Engineer: The target is dephospho-CoA kinase from Thermoactinomycetaceae: MIIGLTGGIATGKSTVSKMFQERGAKIIDADQIARLVVEPETEGLQQVVAAFGEGVLDSQGRLNRKALADIIFHNPNARQRLNTILHPLIRTEMKRQTAEFQRENVEAVIIWDVPLLFESGLTQLVEKVIVVYIPESLQIMRLMERDQLSEREAKARLGAQLSIEEKKKMADFVIDNSQPVLHTERQVDQLWNYLALKNG

The starting nanobody, numbered sequentially along its chain, is: EVQLVESGGGLVQAGESLRLSCAASGSISNVSKMGWYRQPPGKQREGVAAIYSWGNTAYAESVKGRFAISKANAKNTVYLQMNSLRPEDTAVYYCKVVPNGIDYWGQGTQVTVSS

A model of the two together, with the target as the first chain:
């Protein structure tokens, strides 16, 4: 079965992903794949260079992520062009890794760990969606502490995505990570037993 | 709401073939996963084959090379071609679809393979 796992900024999605992995879930990490598809000598890097020029390369022919970020930071058209290049490559690799796990076990529980699952339009490729949830006020507090941000800066980062409350409404399952880790782990145990024992 | 109707089960001899069909009441073109499961006599239900919206397929080890899953979106139908049937393949076969995060199951069709 293919399960989408997502959350919002500072919701603790990585903690929940690890809890599922420890129980036997196969994790496919979209952020890791996004880096993989633009490694040196990849088709992805060639397409990024063709679109944005060789100025996005470092002296060793690797993607200079800062140079690319500077190009797209205030340019919505450039961000969209980059996403049009990267999204198909990321989806193809996620499907390839999924096929590897399925060849080993048709009943494998495979988690697509995708921070921007809804925003990237990937929900139609998964069977069910898990949202790691905390209240927005707690997201702001945790982001301010983690990244040393003002409240204004933290709110601006949250505003760049769908709200966590909107994501919660669209979820098939919600893991509440607003309380101590043992409470989160009990929810993961209950959901894992449901997913692993219900024939996918 | 989706309704599923399985057909094509029956009694066959070992080595023969059957083709199961699962007709859906609605469009299956956007369904992320469709699958066949079976429940052998006195055993738990087990996964047999799956097909995903992008065409990827997966099979239980016990049926690899003998069974093939396919779909016809225009007919809203999922198929299971079962070749070289064995007595161990005797089970009630169920189809499942997951259109919007909700599991829909068929009523099942009996397959009995005599030696």
């Amino acid at each position: 079965m293919i399960i989408g796992l997502t959350g919002g900024i500072a919701t603790g999605k990585s903690t929940v992903s690890k809890m599922f992995q420890e129980r036997g879930a196969k994790i496919i990490d979209a952020d890791q794949i996004a880096r993989l598809v633009v490694e040196p000598e990849t088709e992805g890097l060639q397409q990024v260079v063709a679109a944005f020029g060789e100025g996005v390369l470092d002296s060793q022919g690797r993607l200079n992520r800062k140079a690319l970020a500077d190009i797209i930071f205030h340019n919505p058209n450039a961000r969209q062009r980059l996403n049009t290049i990267l999204h198909p490559l990321i989806r193809t690799e996620m499907k390839r890794q999924t096929a590897e796990f399925q060849r080993e076990n048709v009943e494998a529980v495979i988690i697509w760990d995708v921070p921007l699952l809804f925003e990237s339009g990937l929900t139609q490729l998964v069977e069910k969606v898990i949202v790691v949830y905390i209240p927005e006020s707690l997201q702001i507090m945790r982001l301010m502490e983690r990244d040393q941000l003002s409240e204004r800066e933290a709110k601006a980062r949250l505003g760049a995505q769908l709200s966590i409350e909107e994501k919660k409404k669209m979820a098939d399952f919600v893991i509440d990570n607003s309380q101590p880790v043992l409470h989160t782990e009990r929810q993961v145990d209950q959901l894992w037993n449901y997913l692993a024992l219900k024939n996918g | 709401e989706v309704q599923l109707v399985e057909s094509g089960g029956g009694l066959v001899q070992a080595g023969e073939s059957l083709r199961l069909s699962c007709a859906a009441s609605g469009s299956i073109s956007n369904v992320s996963k469709m699958g066949w499961y079976r429940q052998p006599p006195g055993k738990q239900r087990e996964g047999v084959a799956a097909i995903y919206s992008w065409g990827n397929t997966a099979y239980a080890e016990s049926v690899k090379g003998r069974f093939a899953i396919s779909k016809a979106n225009a007919k809203n139908t999922v198929y299971l071609q079962m070749n070289s049937l064995r007595p161990e393949d005797t089970a009630v076969y169920y189809c499942k679809v997951v259109p919007n995060g909700i599991d829909y199951w068929g009523q099942g069709t009996q397959v009995t393979v005599s030696s």

Analyst: All structures and outcomes here are computed predictions, and none is a laboratory measurement.

Engineer: The first trial pairs N30G in the binder's CDR1 with Y59V in CDR2. What happens?

Analyst: The pair is predicted to be very damaging, so the starting design remains the incumbent. Beforehand, Asn30 only grazes the target's Gln124, and Tyr59 its Val106. Afterwards, the nanobody has no reliable placement. Such faint contacts don't explain so large a loss.

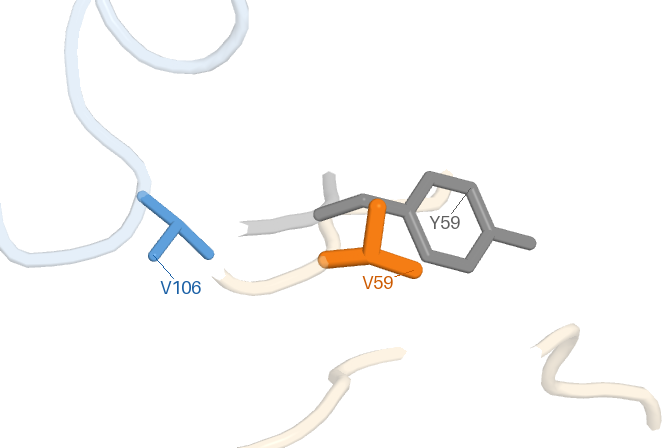
Y59V beside target Val106, with the old side chain gray, the new one orange and target residues blue. These views use one predicted model apiece and draw its polar contacts as dashes; the text goes by what most predictions agree on, which may be fewer bonds.

Engineer: What about W54V with N56L, both in CDR2?

Analyst: The modelled interaction gets much weaker, and both are dropped. Trp54 lies against the target's Ile2, Lys95, Trp112 and Leu125, while Asn56 hydrogen-bonds to its Gln102. The variant has no dependable pose. Valine probably covers too little of that largely hydrophobic patch, and leucine's side chain cannot hydrogen-bond, but their effects can't be separated.

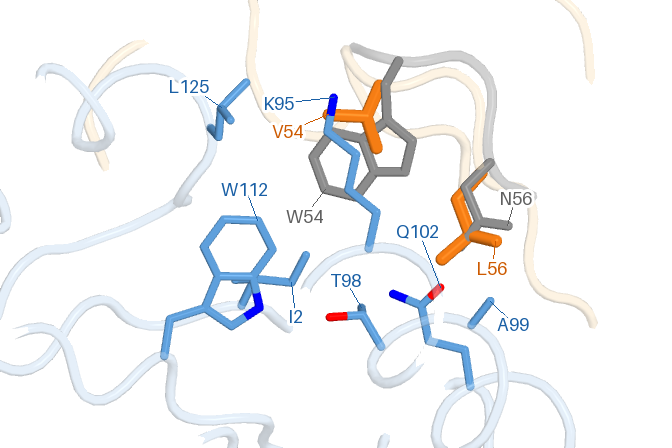
W54V and N56L overlaid on the incumbent's pose, near target Ile2, Lys95, Gln102, Trp112 and Leu125.

Engineer: And Y52T in CDR2 with D103E in CDR3?

Analyst: The calculation strongly disfavors them, so the incumbent stays. Tyr52 rests on the target's Ile2 and Gln102, hydrogen-bonding to the latter, and Asp103 forms a salt bridge with its Lys128. With the edits, docking becomes uncertain. Threonine may be too short, or glutamate may misplace the charge.

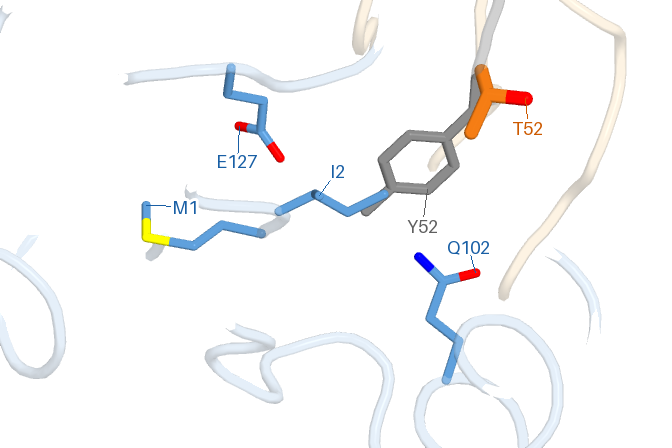
Y52T overlaid on the incumbent's pose, near target Ile2 and Gln102.

Engineer: How does S32A in CDR1 fare?

Analyst: It is expected to help greatly and becomes the incumbent. Ser32 touches the target's Leu125 and Val126 and hydrogen-bonds to the Val126 backbone. Ala32 keeps only the contact with Val126, and the binder's Ala58 loses target Val106. Fewer contacts don't explain a gain, though a small nonpolar group may suit this spot better than a hydroxyl.

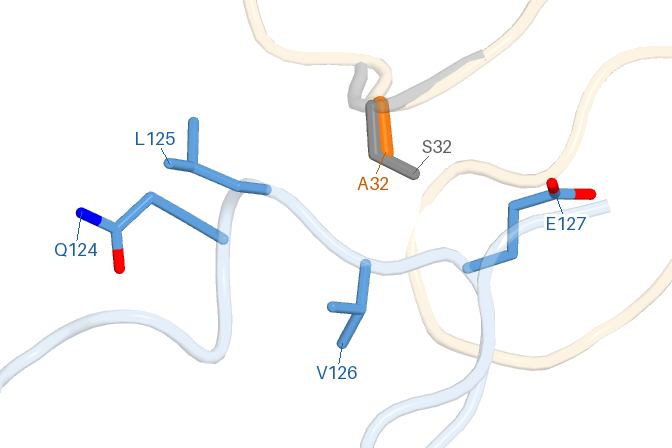
S32A beside target Leu125 and Val126.

Engineer: What does G55D do in CDR2?

Analyst: It is predicted to be tolerated, with no real change, and isn't kept. Neither glycine nor aspartate makes a lasting target contact here. The binder's framework Arg45 loses its contact with target Asn199, at no evident cost.

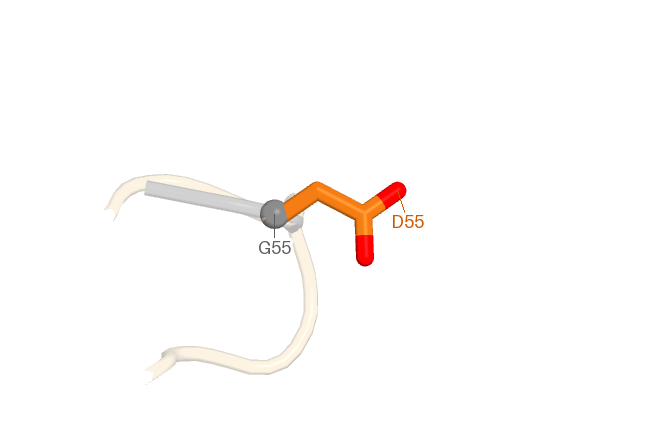
G55D, with no target residue close enough to draw.

Engineer: What about D103Y in CDR3?

Analyst: That is expected to hurt badly and is discarded. Asp103 pairs with the target's Lys128, whereas the tyrosine variant finds no trustworthy pose. A bulky neutral ring cannot form that salt bridge, which suggests the small acidic side chain matters.

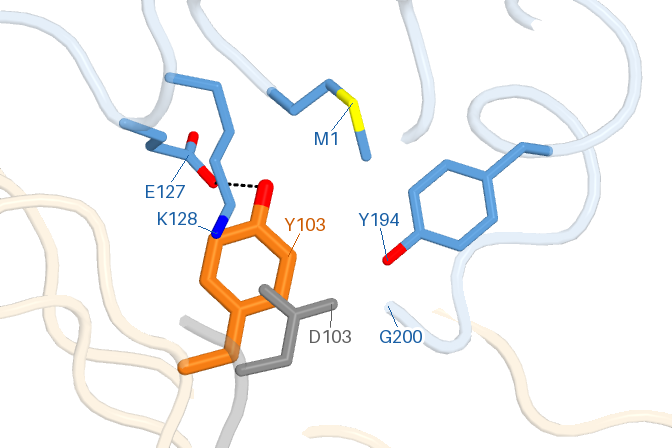
D103Y near target Glu127 and Lys128.

Engineer: And S53K in CDR2?

Analyst: The modelled interaction is about the same, so Ser53 stays. Serine just brushes the target's Leu125, while the longer lysine reaches its Gln124 for a hydrogen bond. The binder's Arg45 again loses target Asn199. A new hydrogen bond need not bring a net gain.

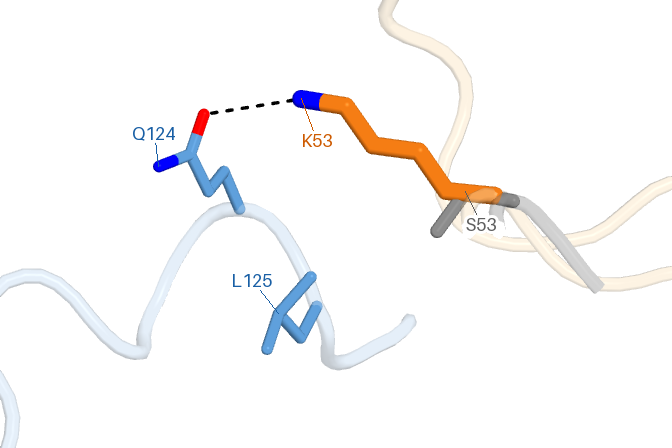
S53K beside target Gln124 and Leu125.

Engineer: How does G101A in CDR3 turn out?

Analyst: It is strongly disfavored by the calculation and set aside. Gly101 uses its backbone to hydrogen-bond with the target's Lys128 and the backbone of Glu127. With alanine, the complex is no longer convincingly placed. The loop may depend on a backbone shape that glycine adopts most easily.

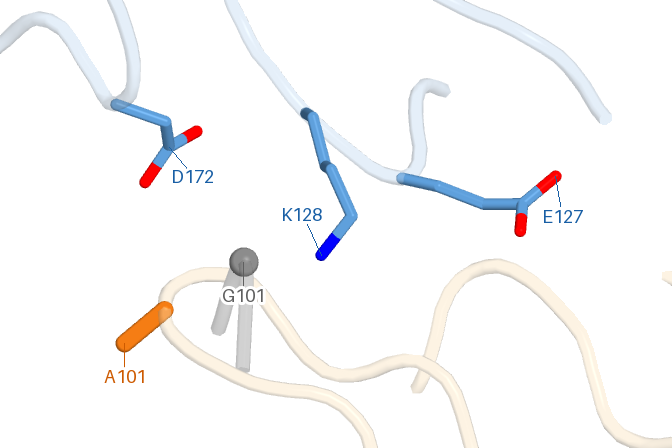
G101A overlaid on the incumbent's pose, near target Glu127, Lys128 and Asp172.

Engineer: And G101I at the same position?

Analyst: Isoleucine is predicted to be very damaging, so glycine stays. The pose that gives Gly101 its hydrogen bonds to target Glu127 and Lys128 again becomes unreliable. Branching near the backbone restricts its shape further, which fits the same inference.

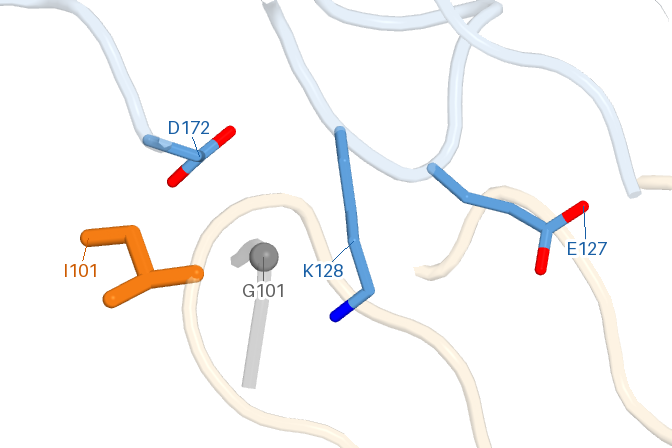
G101I overlaid on the incumbent's pose, near target Glu127, Lys128 and Asp172.

Engineer: What comes of Y52H with N56Q in CDR2?

Analyst: The modelled interaction gets stronger, making this the incumbent. His52 keeps tyrosine's contact with target Ile2 and its hydrogen bond to Gln102, though it no longer lies against that glutamine. Asn56 by now only skims the target's Lys95 and Ala99, whereas the longer Gln56 hydrogen-bonds to the Lys95 backbone and rests on Ala99. The binder's Ala32 also gains target Glu127. Reaching that helix plausibly helps, but the credit belongs to the pair.

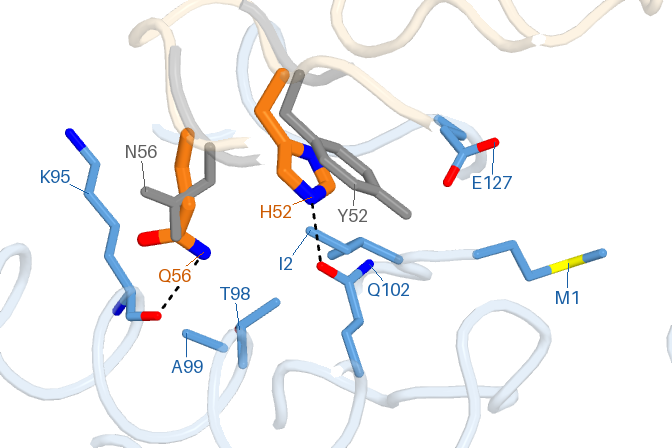
Y52H and N56Q near target Ile2, Lys95, Ala99 and Gln102.

Engineer: What about S53F in CDR2?

Analyst: It is expected to hurt a great deal and isn't adopted. Ser53 lightly touches the target's Gln124 and Leu125, and phenylalanine leaves the placement uncertain. Since lysine is tolerated earlier, rigid aromatic bulk seems a likelier problem than length.

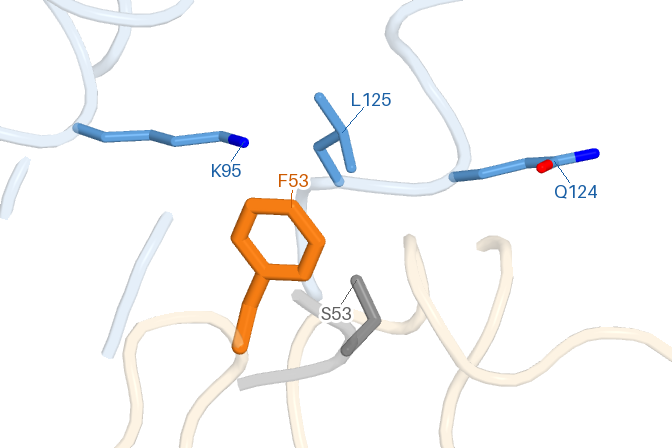
S53F near target Lys95, Gln124 and Leu125.

Engineer: And A32L in CDR1?

Analyst: The calculation heavily disfavors it, so alanine stays. Ala32 nestles against the target's Leu125, Val126 and Glu127, but the leucine variant has no credible pose. There is probably room for little more than a methyl group.

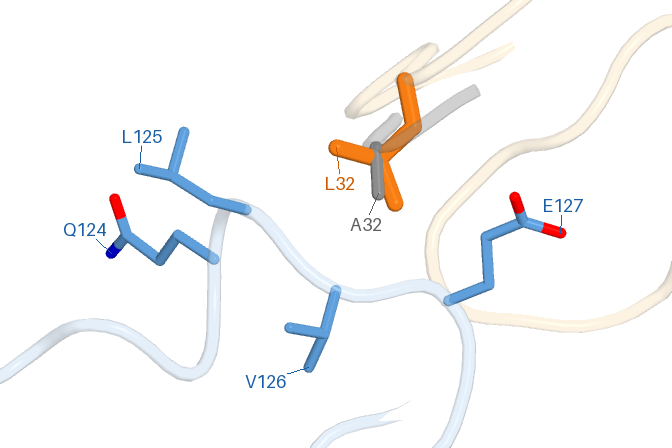
A32L beside target Leu125, Val126 and Glu127.

Engineer: What does P99S do in CDR3?

Analyst: It is predicted to be advantageous and joins the incumbent. Neither proline nor serine has a persistent target contact, and the binder's Ala32 loses target Leu125 and Val126. The contacts don't account for the gain. Removing proline's ring may let the loop settle more comfortably.

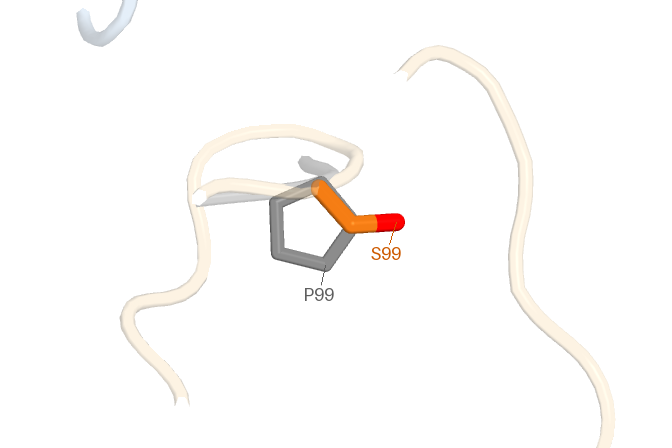
P99S, with no target residue close enough to draw.

Engineer: How about G101I with I102W, both in CDR3?

Analyst: The modelled interaction gets far weaker, and neither is kept. Gly101 hydrogen-bonds through its backbone to target Lys128, which Ile102 only grazes. The variant cannot be placed with confidence. G101I is already damaging alone in the predictions, so this says little about tryptophan.

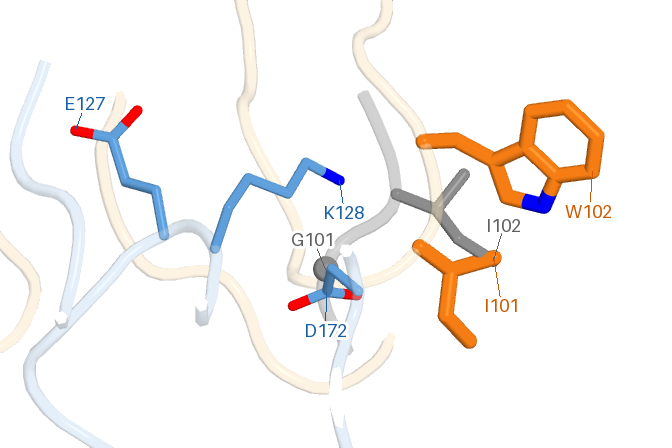
G101I and I102W near target Glu127, Lys128 and Asp172.

Engineer: And H52R in CDR2 with I102T in CDR3?

Analyst: Together they are expected to hurt severely, leaving the incumbent unchanged. Arg52 still touches the target's Ile2 but trades histidine's hydrogen bond to Gln102 for a salt bridge with Glu127. Thr102 on the binder, like isoleucine, only brushes target Lys128. The trade may be a poor one, since the binder's Lys33 already pairs with Glu127, but threonine could also contribute.

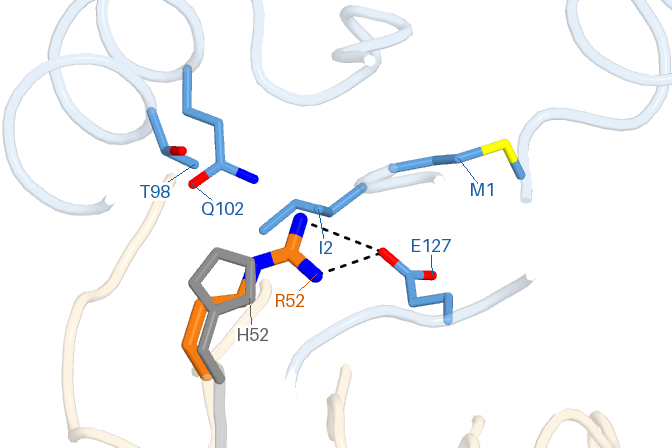
H52R near target Ile2, Gln102 and Glu127.

Engineer: What happens with Q56E in CDR2?

Analyst: It is disfavored by the calculation, so glutamine stays. Gln56 hydrogen-bonds to the target's Lys95 backbone and rests on Ala99, while glutamate scarcely reaches either. The two are similar in size, so the likely cause is losing the amide that can donate to a backbone carbonyl.

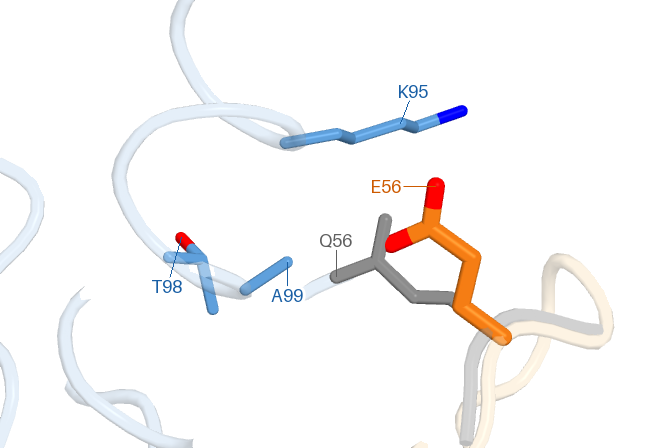
Q56E beside target Lys95, Thr98 and Ala99.

Engineer: What about A32S with H52Y, restoring those starting residues in CDR1 and CDR2?

Analyst: The combination is predicted to be very damaging and is dropped. Ser32 swaps alanine's contact with target Glu127 for a hydrogen bond to the Val126 backbone. Tyr52 keeps histidine's contacts with target Ile2 and Gln102 and also lies against the latter. These contacts don't explain the loss. It agrees with the earlier preference for Ala32, but leaves tyrosine's share unknown.

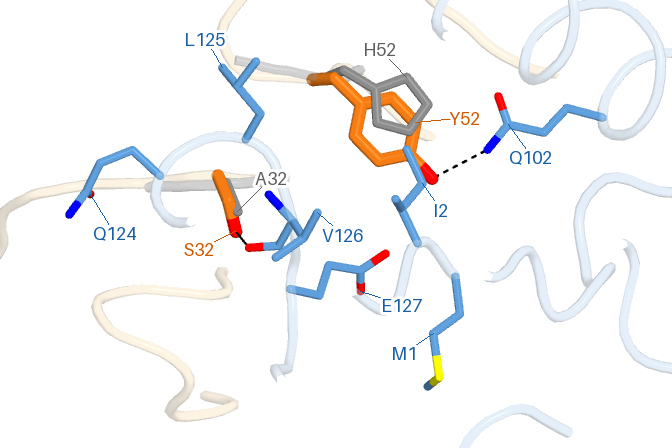
H52Y and A32S near target Ile2, Gln102, Val126 and Glu127.

Engineer: And K33T in CDR1 with G101F in CDR3?

Analyst: The modelled interaction gets much weaker, so the incumbent stands. Thr33 still touches target Glu127, but a hydrogen bond replaces lysine's salt bridge. Phe101 retains the backbone hydrogen bond to target Lys128 and spreads over that residue, Thr123, Glu127, Val129 and Asp172. The binder's His52 also gains contact with target Gln102. A side chain can evidently fit at 101, but the lost charge pair, loop strain or both may outweigh the added surface.

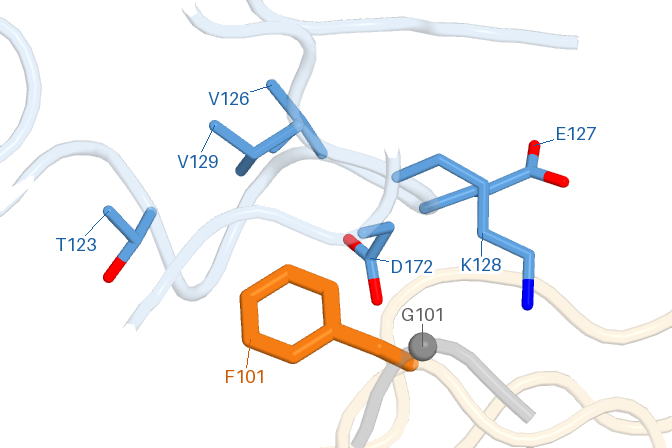
G101F near target Thr123, Glu127, Lys128, Val129 and Asp172.

Engineer: Which design comes out best overall?

Analyst: The one carrying S32A, Y52H, N56Q and P99S, which is strongly favored over the start and has a confidently predicted interface: EVQLVESGGGLVQAGESLRLSCAASGSISNVAKMGWYRQPPGKQREGVAAIHSWGQTAYAESVKGRFAISKANAKNTVYLQMNSLRPEDTAVYYCKVVSNGIDYWGQGTQVTVSS

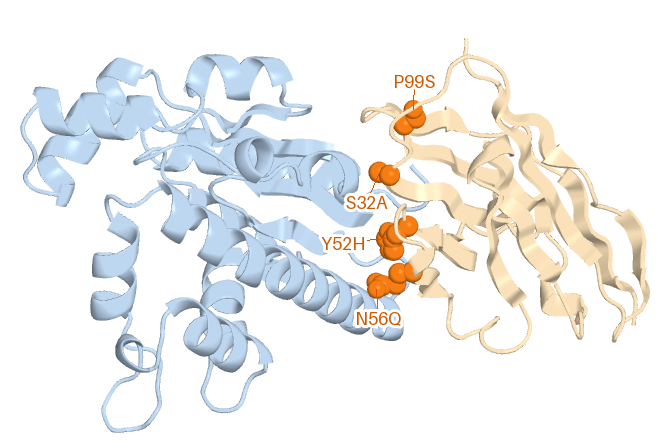
The whole final complex, with the target pale blue, the binder pale orange and side chains that differ from the start as orange spheres.

Engineer: What does this target want from a binder?

Analyst: Around the target's Glu127 and Lys128, the predictions favor a small nonpolar Ala32, a flexible Gly101 and complementary charges from Lys33 and Asp103. The binder's Val98 adds contact with Glu127, and serine is preferred to proline at 99.

In CDR2, the favored design lays the broad ring of Trp54 over the target's Ile2, Lys95, Trp112 and Leu125. His52 hydrogen-bonds to target Gln102, and the neutral amide of Gln56 reaches the target's Lys95 backbone. Framework residues Tyr37 and Arg45 meet target Asn199, and the binder's Gly47 bonds to target Glu107. Lys33, His52 and Trp54 are never edited alone, so their individual importance is less certain.

The predictions argue against bulk at binder position 32, an aromatic ring at 53 or 103, negative charge at 56 and replacing Gly101, and they often fail to reward extra contacts.